Engineer: The target is a WXG100 family type VII secretion target from Arachnia, or one domain of it: MSSNSYSAGAGAILAGADASATARNEVQSSISAVDSSAQAVRGGWESPASRAMLETVARWRESAEGVNNELNNFEANLRSTQTDYNAAEDEHQSTFQSISSRMG

The starting design is a 92-residue minibinder: DIRKIRRSIRRLVRSARRLKKAHEELEKKLDEDIEELEEEAEESDEEDKEEIIEIILNLLKIRAGSDKVARKTKEVLEISKELLEIMRKLEQ

Folding the sequences together gives this model.
Amino acid sequence: MSSNSYSAGAGAILAGADASATARNEVQSSISAVDSSAQAVRGGWESPASRAMLETVARWRESAEGVNNELNNFEANLRSTQTDYNAAEDEHQSTFQSISSRMG
Amino acid sequence: DIRKIRRSIRRLVRSARRLKKAHEELEKKLDEDIEELEEEAEESDEEDKEEIIEIILNLLKIRAGSDKVARKTKEVLEISKELLEIMRKLEQ
Repeated sequence: MSSNSYSAGAGAILAGADASATARNEVQSSISAVDSSAQAVRGGWESPASRAMLETVARWRESAEGVNNELNNFEANLRSTQTDYNAAEDEHQSTFQSISSRMG
Repeated sequence: DIRKIRRSIRRLVRSARRLKKAHEELEKKLDEDIEELEEEAEESDEEDKEEIIEIILNLLKIRAGSDKVARKTKEVLEISKELLEIMRKLEQ
């Protein structure tokens, strides 16, 4: 096997781990922003409708935190697997660039 | 190895499904509340209207945050499927 093919495969796994970490940070930032806006609503709007809305936000937050936990697990598993993976580099160079560019 | 990653993706898919449901419920509730508040604002004096508009703005921020989480989760799922394919080819 060639070292170029090995590096491309390992690079794609690392890019996926970095993408997962970036997404986790953005999800956490969005959860925090939603919490701030929900607190403002709670302080300014007291009604059965606002209580129902805030309960819905709480369920959404729980689900978003669940996604964040799984993004953490996915990132950790990818980084752990990276050290074990040394494979064809040439076949995956274009895929590596596509993954990196889509996630920034 | 690949089995750990496959299990992790499966769990992420399940969490993403729960998030999609919660996002849709929140979006529906937010749209209903915003419509009702807009009607209330039109019938209110200027001071009360300003308070209602501030509430609406915060509901819009909540919707934007929920939209962003849903979009990012979907993007990561698409990337995870591509990674699994790459890993399968490397093991063959």

What does the site look like?

Analyst: The binder's two helices lie along a mostly helical surface, running from the target's loop residue W45 past M53, W60 and V67 to F74 and L78. All structures and binding effects here are computed from predicted complexes, not measured.

Engineer: Binder K29, in the first helix, rests against target A52 and M53. What does K to Q at position 29 do to binding?

Analyst: No real effect is predicted. Q29 keeps M53 and loses A52, which suggests the lysine's charge is dispensable. The starting design remains the parent sequence.

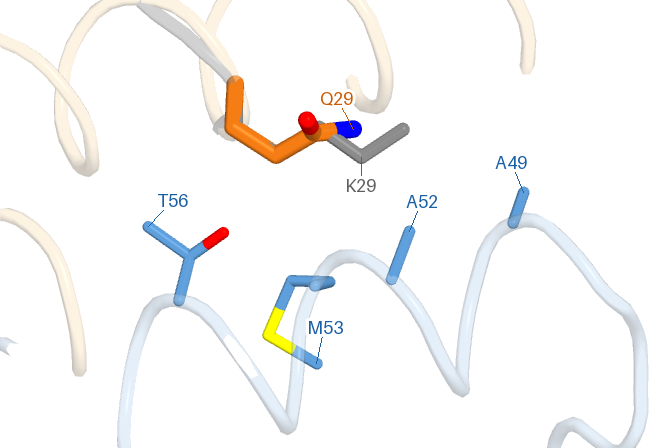
K to Q at position 29 near target A52, M53 and T56, with the old side chain gray, the new one orange and target residues blue. These views use one predicted model apiece and draw its polar contacts as dashes; a bond that most other predictions lack is treated as absent in the text.

Engineer: Binder L30 also touches target M53. With L to N at position 30, would the complex be more or less stable?

Analyst: Less stable, as modelled. N30 finds no lasting contact and the binder adopts another pose. A polar amide is probably a poor partner for methionine.

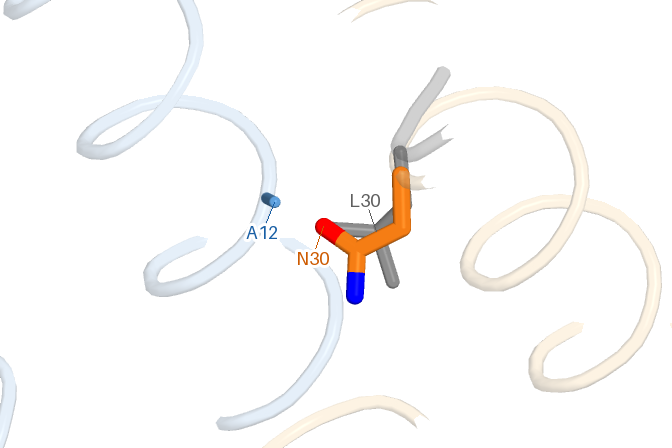
L to N at position 30, with the designs overlaid and target A12 drawn.

Engineer: Predict target engagement for I to A at positions 2 and 55. Binder I2 has no stable contact, while I55, in the second helix, covers target G44 and W45.

Analyst: Probably much weaker. The variant cannot be placed reliably, so there are no contacts to interpret. Both substitutions remove hydrophobic bulk, and neither can be singled out.

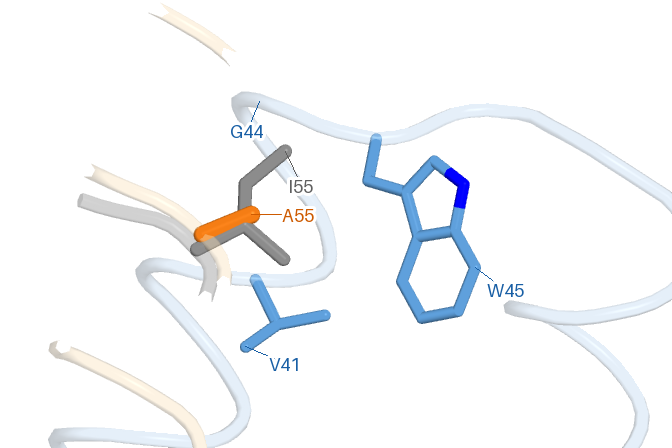
I to A at position 55, overlaid near target V41, G44 and W45.

Engineer: How about D to N at position 1 with K to I at position 29? Binder D1 grazes target T81, and K29 meets A52 and M53.

Analyst: Predicted binding improves, and this variant becomes the parent sequence. I29 contacts M53 and T56, N1 brushes T81 and D84, and binder N58 gains V41. Isoleucine may suit that largely nonpolar patch, and N1 may ease repulsion from D84, but their contributions are inseparable.

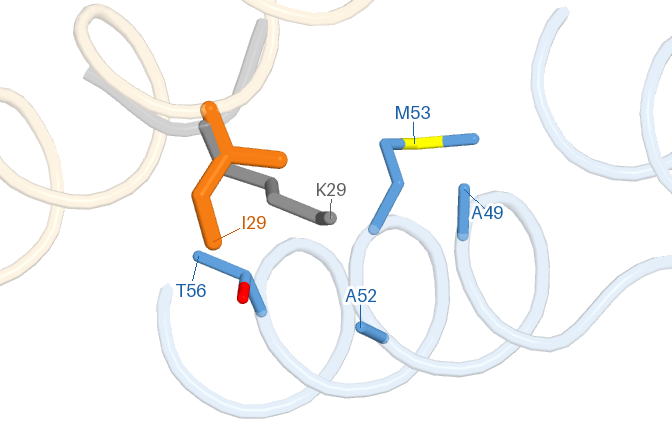
K to I at position 29 near target A52, M53 and T56.

Engineer: Binder A16 just reaches target V67, and N58 lies against S37 and V41. How stable is the complex with A to L at position 16 and N to Q at position 58?

Analyst: Far less stable in the prediction. L16 presses on V67, while Q58 hydrogen-bonds to S37 and trades V41 for A40. Binder S8 loses its hydrogen bond to the target's F74 backbone. The larger side chains may push the helices out of position.

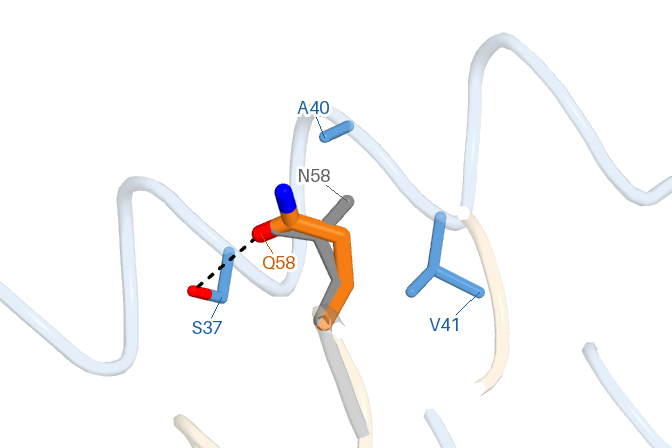
N to Q at position 58 near target S37, A40 and V41.

Engineer: Binder A22 faces target W60, and I62 nestles among V34, S37 and A38. What engagement follows A to S at position 22 with I to W at position 62?

Analyst: Probably far weaker, with no dependable placement of the binder. Tryptophan may overfill the space at 62, though the added polarity beside W60 could also matter.

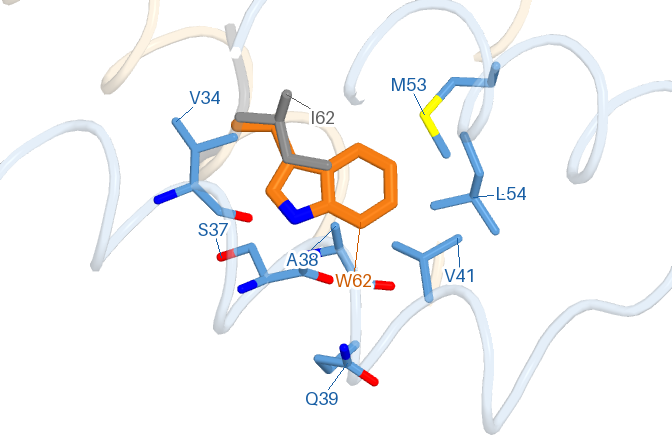
I to W at position 62, overlaid near target V34, S37 and A38.

Engineer: Binder L37 and I55 both touch target W45. What do L to W at position 37 and I to S at position 55 do to binding?

Analyst: Little, by prediction, so the parent sequence stays. W37 holds W45, while S55 makes no regular contact. Binder N58 and L59 lose V41, N58 also loses S37, and K4 gains N77. Isoleucine at 55 seems dispensable here, perhaps because tryptophan compensates.

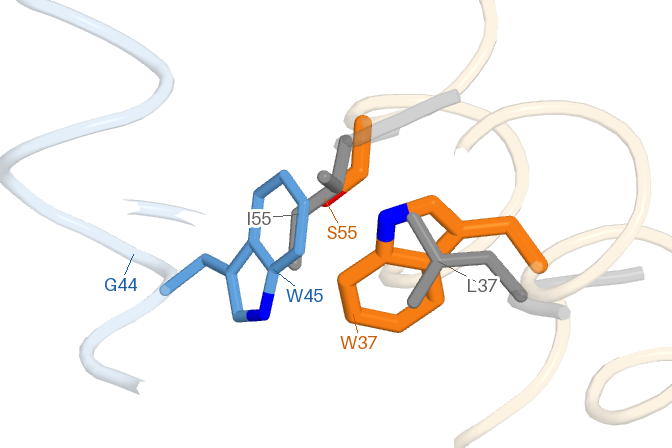
L to W at position 37 and I to S at position 55, near target G44 and W45.

Engineer: Would L to I at position 37 with L to D at position 59 raise or lower stability? Binder L37 meets target W45, and L59 sits among V41, W45 and M53.

Analyst: Computed stability drops sharply. I37 loses W45, D59 only skims M53, and binder D33 also leaves W45. The S8 hydrogen bond goes too. A carboxylate in this hydrophobic cluster is a plausible cause, though it is not isolated.

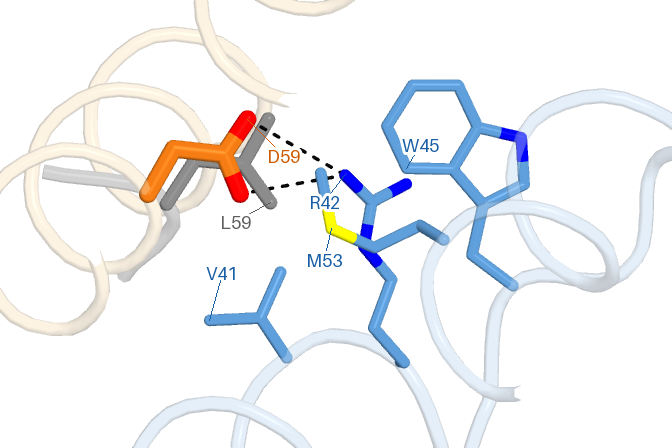
L to D at position 59 near target V41, W45 and M53.

Engineer: Binder H23 grazes target W60, while S66 lies against it and hydrogen-bonds to it. Predict engagement for H to F at position 23 with S to M at position 66.

Analyst: Probably much weaker. F23 remains peripheral, and M66 touches W60 without the hydrogen bond. Binder L59 loses W45, N58 loses V41, and S8 loses its bond. Position 66 may need a small polar group.

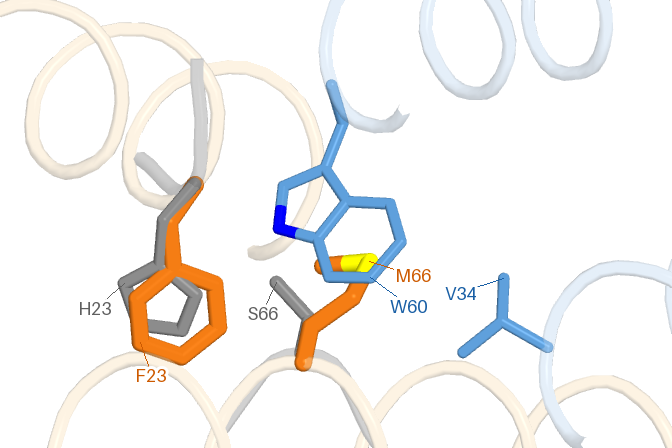
H to F at position 23 and S to M at position 66, near target V34 and W60.

Engineer: Binder L12 contacts target E70 and L71, and L37 contacts W45. How does binding respond to L to F at position 12 with L to T at position 37?

Analyst: It is predicted to suffer badly. The binder shifts, putting F12 against V27, S30 and W60, with T37 off the target. Binder I5, S8 and N58 lose interactions. Extra bulk at 12, reduced cover for W45, or both could be responsible.

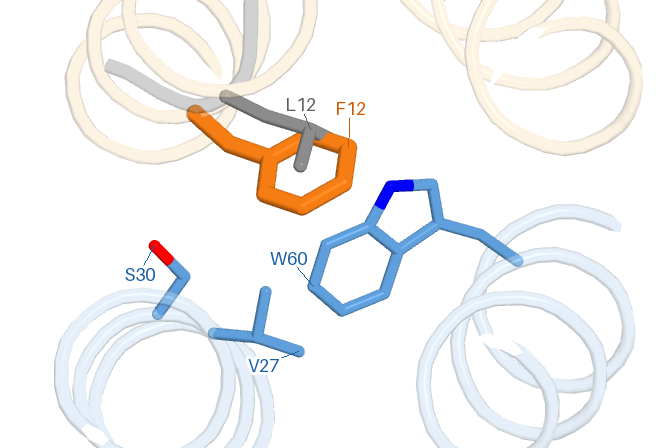
L to F at position 12, with the designs overlaid near target V27, S30 and W60.

Engineer: Binder R18 only brushes target S63. Is the complex more or less stable with R to H at position 18?

Analyst: About equally stable, as modelled. H18 brushes S63 too, and binder I29 picks up A52. This edge position probably contributes little, and the substitution is not kept.

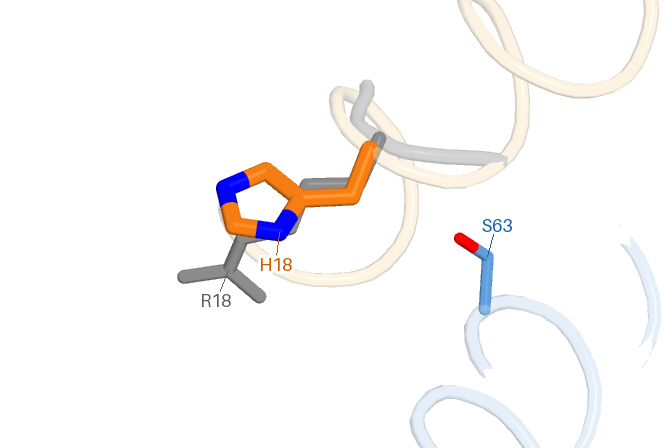
R to H at position 18 beside target S63.

Engineer: Binder L26 spans target T56, V57 and W60, and L30 meets M53. What engagement would L to V at position 26 with L to M at position 30 give?

Analyst: Probably far weaker. The pose moves, V26 has no persistent partner, and M30 merely grazes I13. Binder L59 loses V41 and the S8 bond disappears. These leucines may help set the binder's register, though their roles are not separated here.

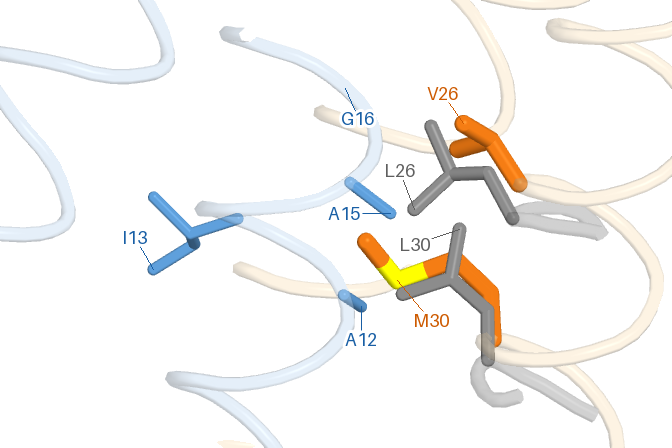
L to V at position 26 and L to M at position 30, with the designs overlaid near target A12, I13 and G16.

Engineer: Binder S66 hydrogen-bonds to target W60, and V69 touches V27 and W60. What happens to binding with S to D at position 66 and V to Y at position 69?

Analyst: A large loss is predicted. D66 keeps the W60 bond. Y69 reaches V27, S30, I31, W60, A64 and V67, and hydrogen-bonds to the backbone at A64 and N68. Binder I86 gains A12, but T73 loses V67, N58 loses V41 and S8 loses its bond. Crowding or a buried charge may outweigh the added contacts.

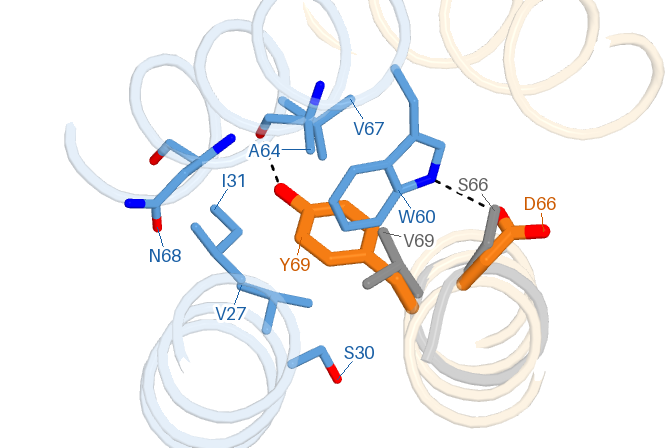
S to D at position 66 and V to Y at position 69, near target V27, W60, A64 and N68.

Engineer: Binder R11 lies against target E70, and L12 against E70 and L71. How would R to H at position 11 with L to F at position 12 affect stability?

Analyst: The modelled complex is much less stable. F12 keeps both partners, but H11 hardly reaches E70. Binder S8 switches its hydrogen bond from F74 to N77, I5 loses N77, and L90 loses Y85. Both variants with F12 fare badly, which casts suspicion on the ring, although neither isolates it.

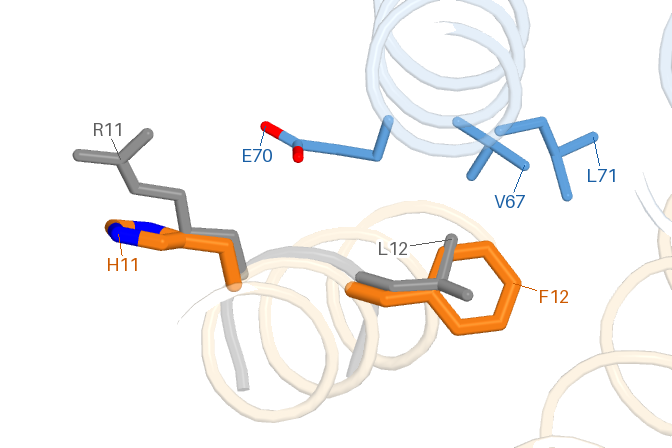
R to H at position 11 and L to F at position 12, near target V67, E70 and L71.

Engineer: Predict engagement for I to Y at position 62 alone, where binder I62 fits against target V34, S37 and A38.

Analyst: Probably much weaker. The binder docks differently, with Y62 over by I13, F74, L78 and T81. The original niche seems too tight for an aromatic ring.

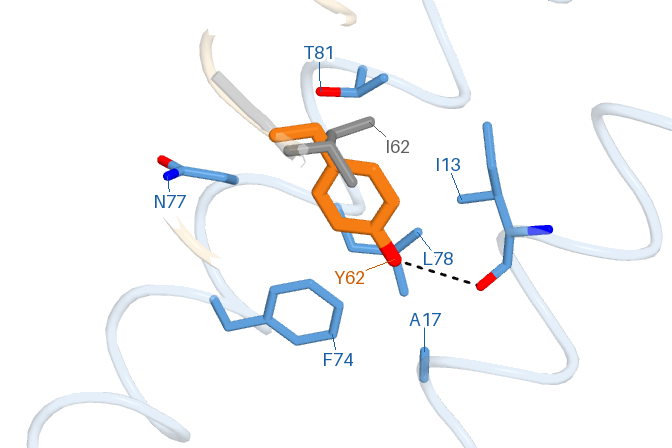
I to Y at position 62, with the designs overlaid near target I13, F74, L78 and T81.

Engineer: And binding with D to I at position 33 plus I to R at position 62? Binder D33 touches target W45, and I62 occupies that same niche.

Analyst: It is predicted to fall steeply, and no credible pose emerges. I33 may contribute, but tryptophan, tyrosine and arginine at 62 all accompany large losses, consistent with limited room.

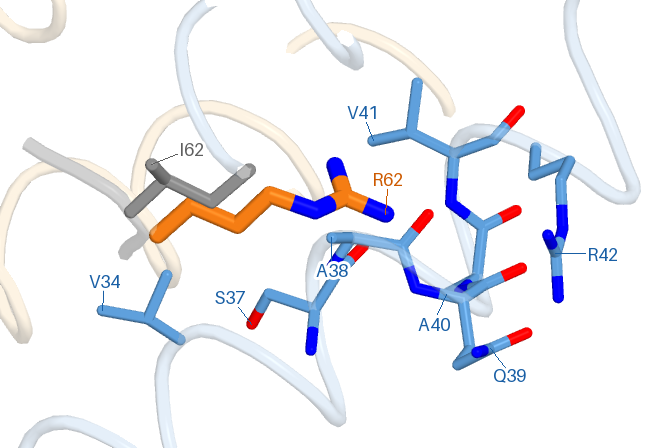
I to R at position 62, overlaid near target V34, S37 and A38.

Engineer: Binder S8 rests on target F74 and hydrogen-bonds to its backbone. Does S to Y at position 8 make the complex more or less stable?

Analyst: Less stable, according to the prediction. Y8 lies against N73 and N77 without that bond, while binder I5 loses N77 and L90 loses Y85. Serine's short reach probably allows a close approach that tyrosine prevents.

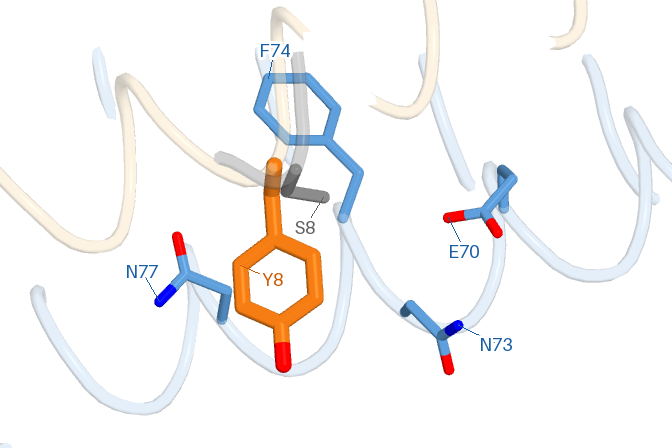
S to Y at position 8 near target N73, F74 and N77.

Engineer: Binder G65 makes only glancing contact with target S30, V34 and W60. What engagement do you expect from G to N at position 65?

Analyst: Probably stronger, and this variant becomes the parent sequence. N65 hydrogen-bonds to S30 and sits against S30 and V34, while binder I62 gains V57. Asparagine appears to fill a gap and give the target's hydroxyl a partner.

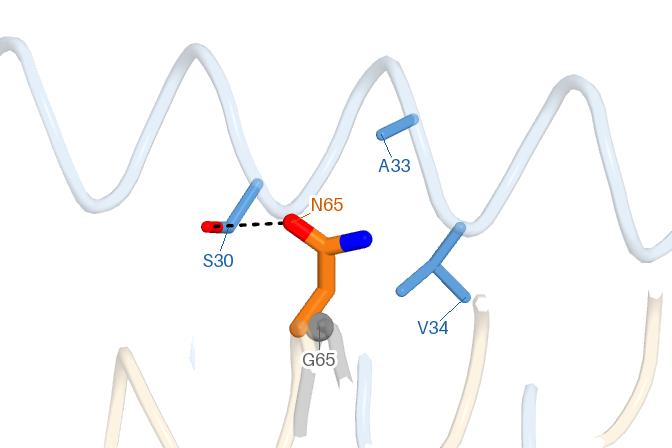
G to N at position 65 near target S30, A33 and V34.

Engineer: Which design is best overall?

Analyst: That one, carrying N1, I29 and N65. Its interface is modelled with confidence, and it is predicted to bind far better than the starting design: NIRKIRRSIRRLVRSARRLKKAHEELEKILDEDIEELEEEAEESDEEDKEEIIEIILNLLKIRANSDKVARKTKEVLEISKELLEIMRKLEQ

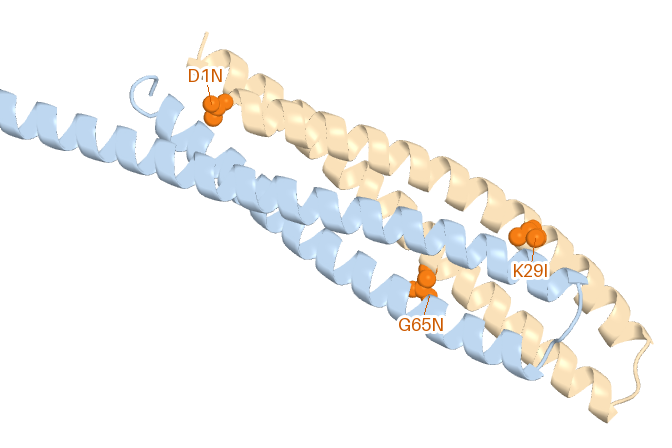
The final complex, with the target pale blue, the binder pale orange and side chains that differ from the start as orange spheres.

Engineer: What does this target want from a binder?

Analyst: The predictions favor aliphatic side chains along the interface: binder L12 at target L71, L26 and V69 around W60, L30 and I29 at M53, L59 among V41, W45 and M53, and I62 at V34 and A38. They also favor compact hydrogen-bonding residues: binder S8 at the F74 backbone, N65 at S30 and S66 at W60. The evidence is clearest at positions 8, 30, 62 and 65, where single substitutions change the predicted outcome. Position 18 tolerates histidine.

The predictions argue against aromatic rings at 8 and 62 and a polar amide at 30. Paired substitutions also suggest avoiding rings at 12 and 69 and negative charge at 59. They favor filling a gap with a modest side chain that preserves the existing fit.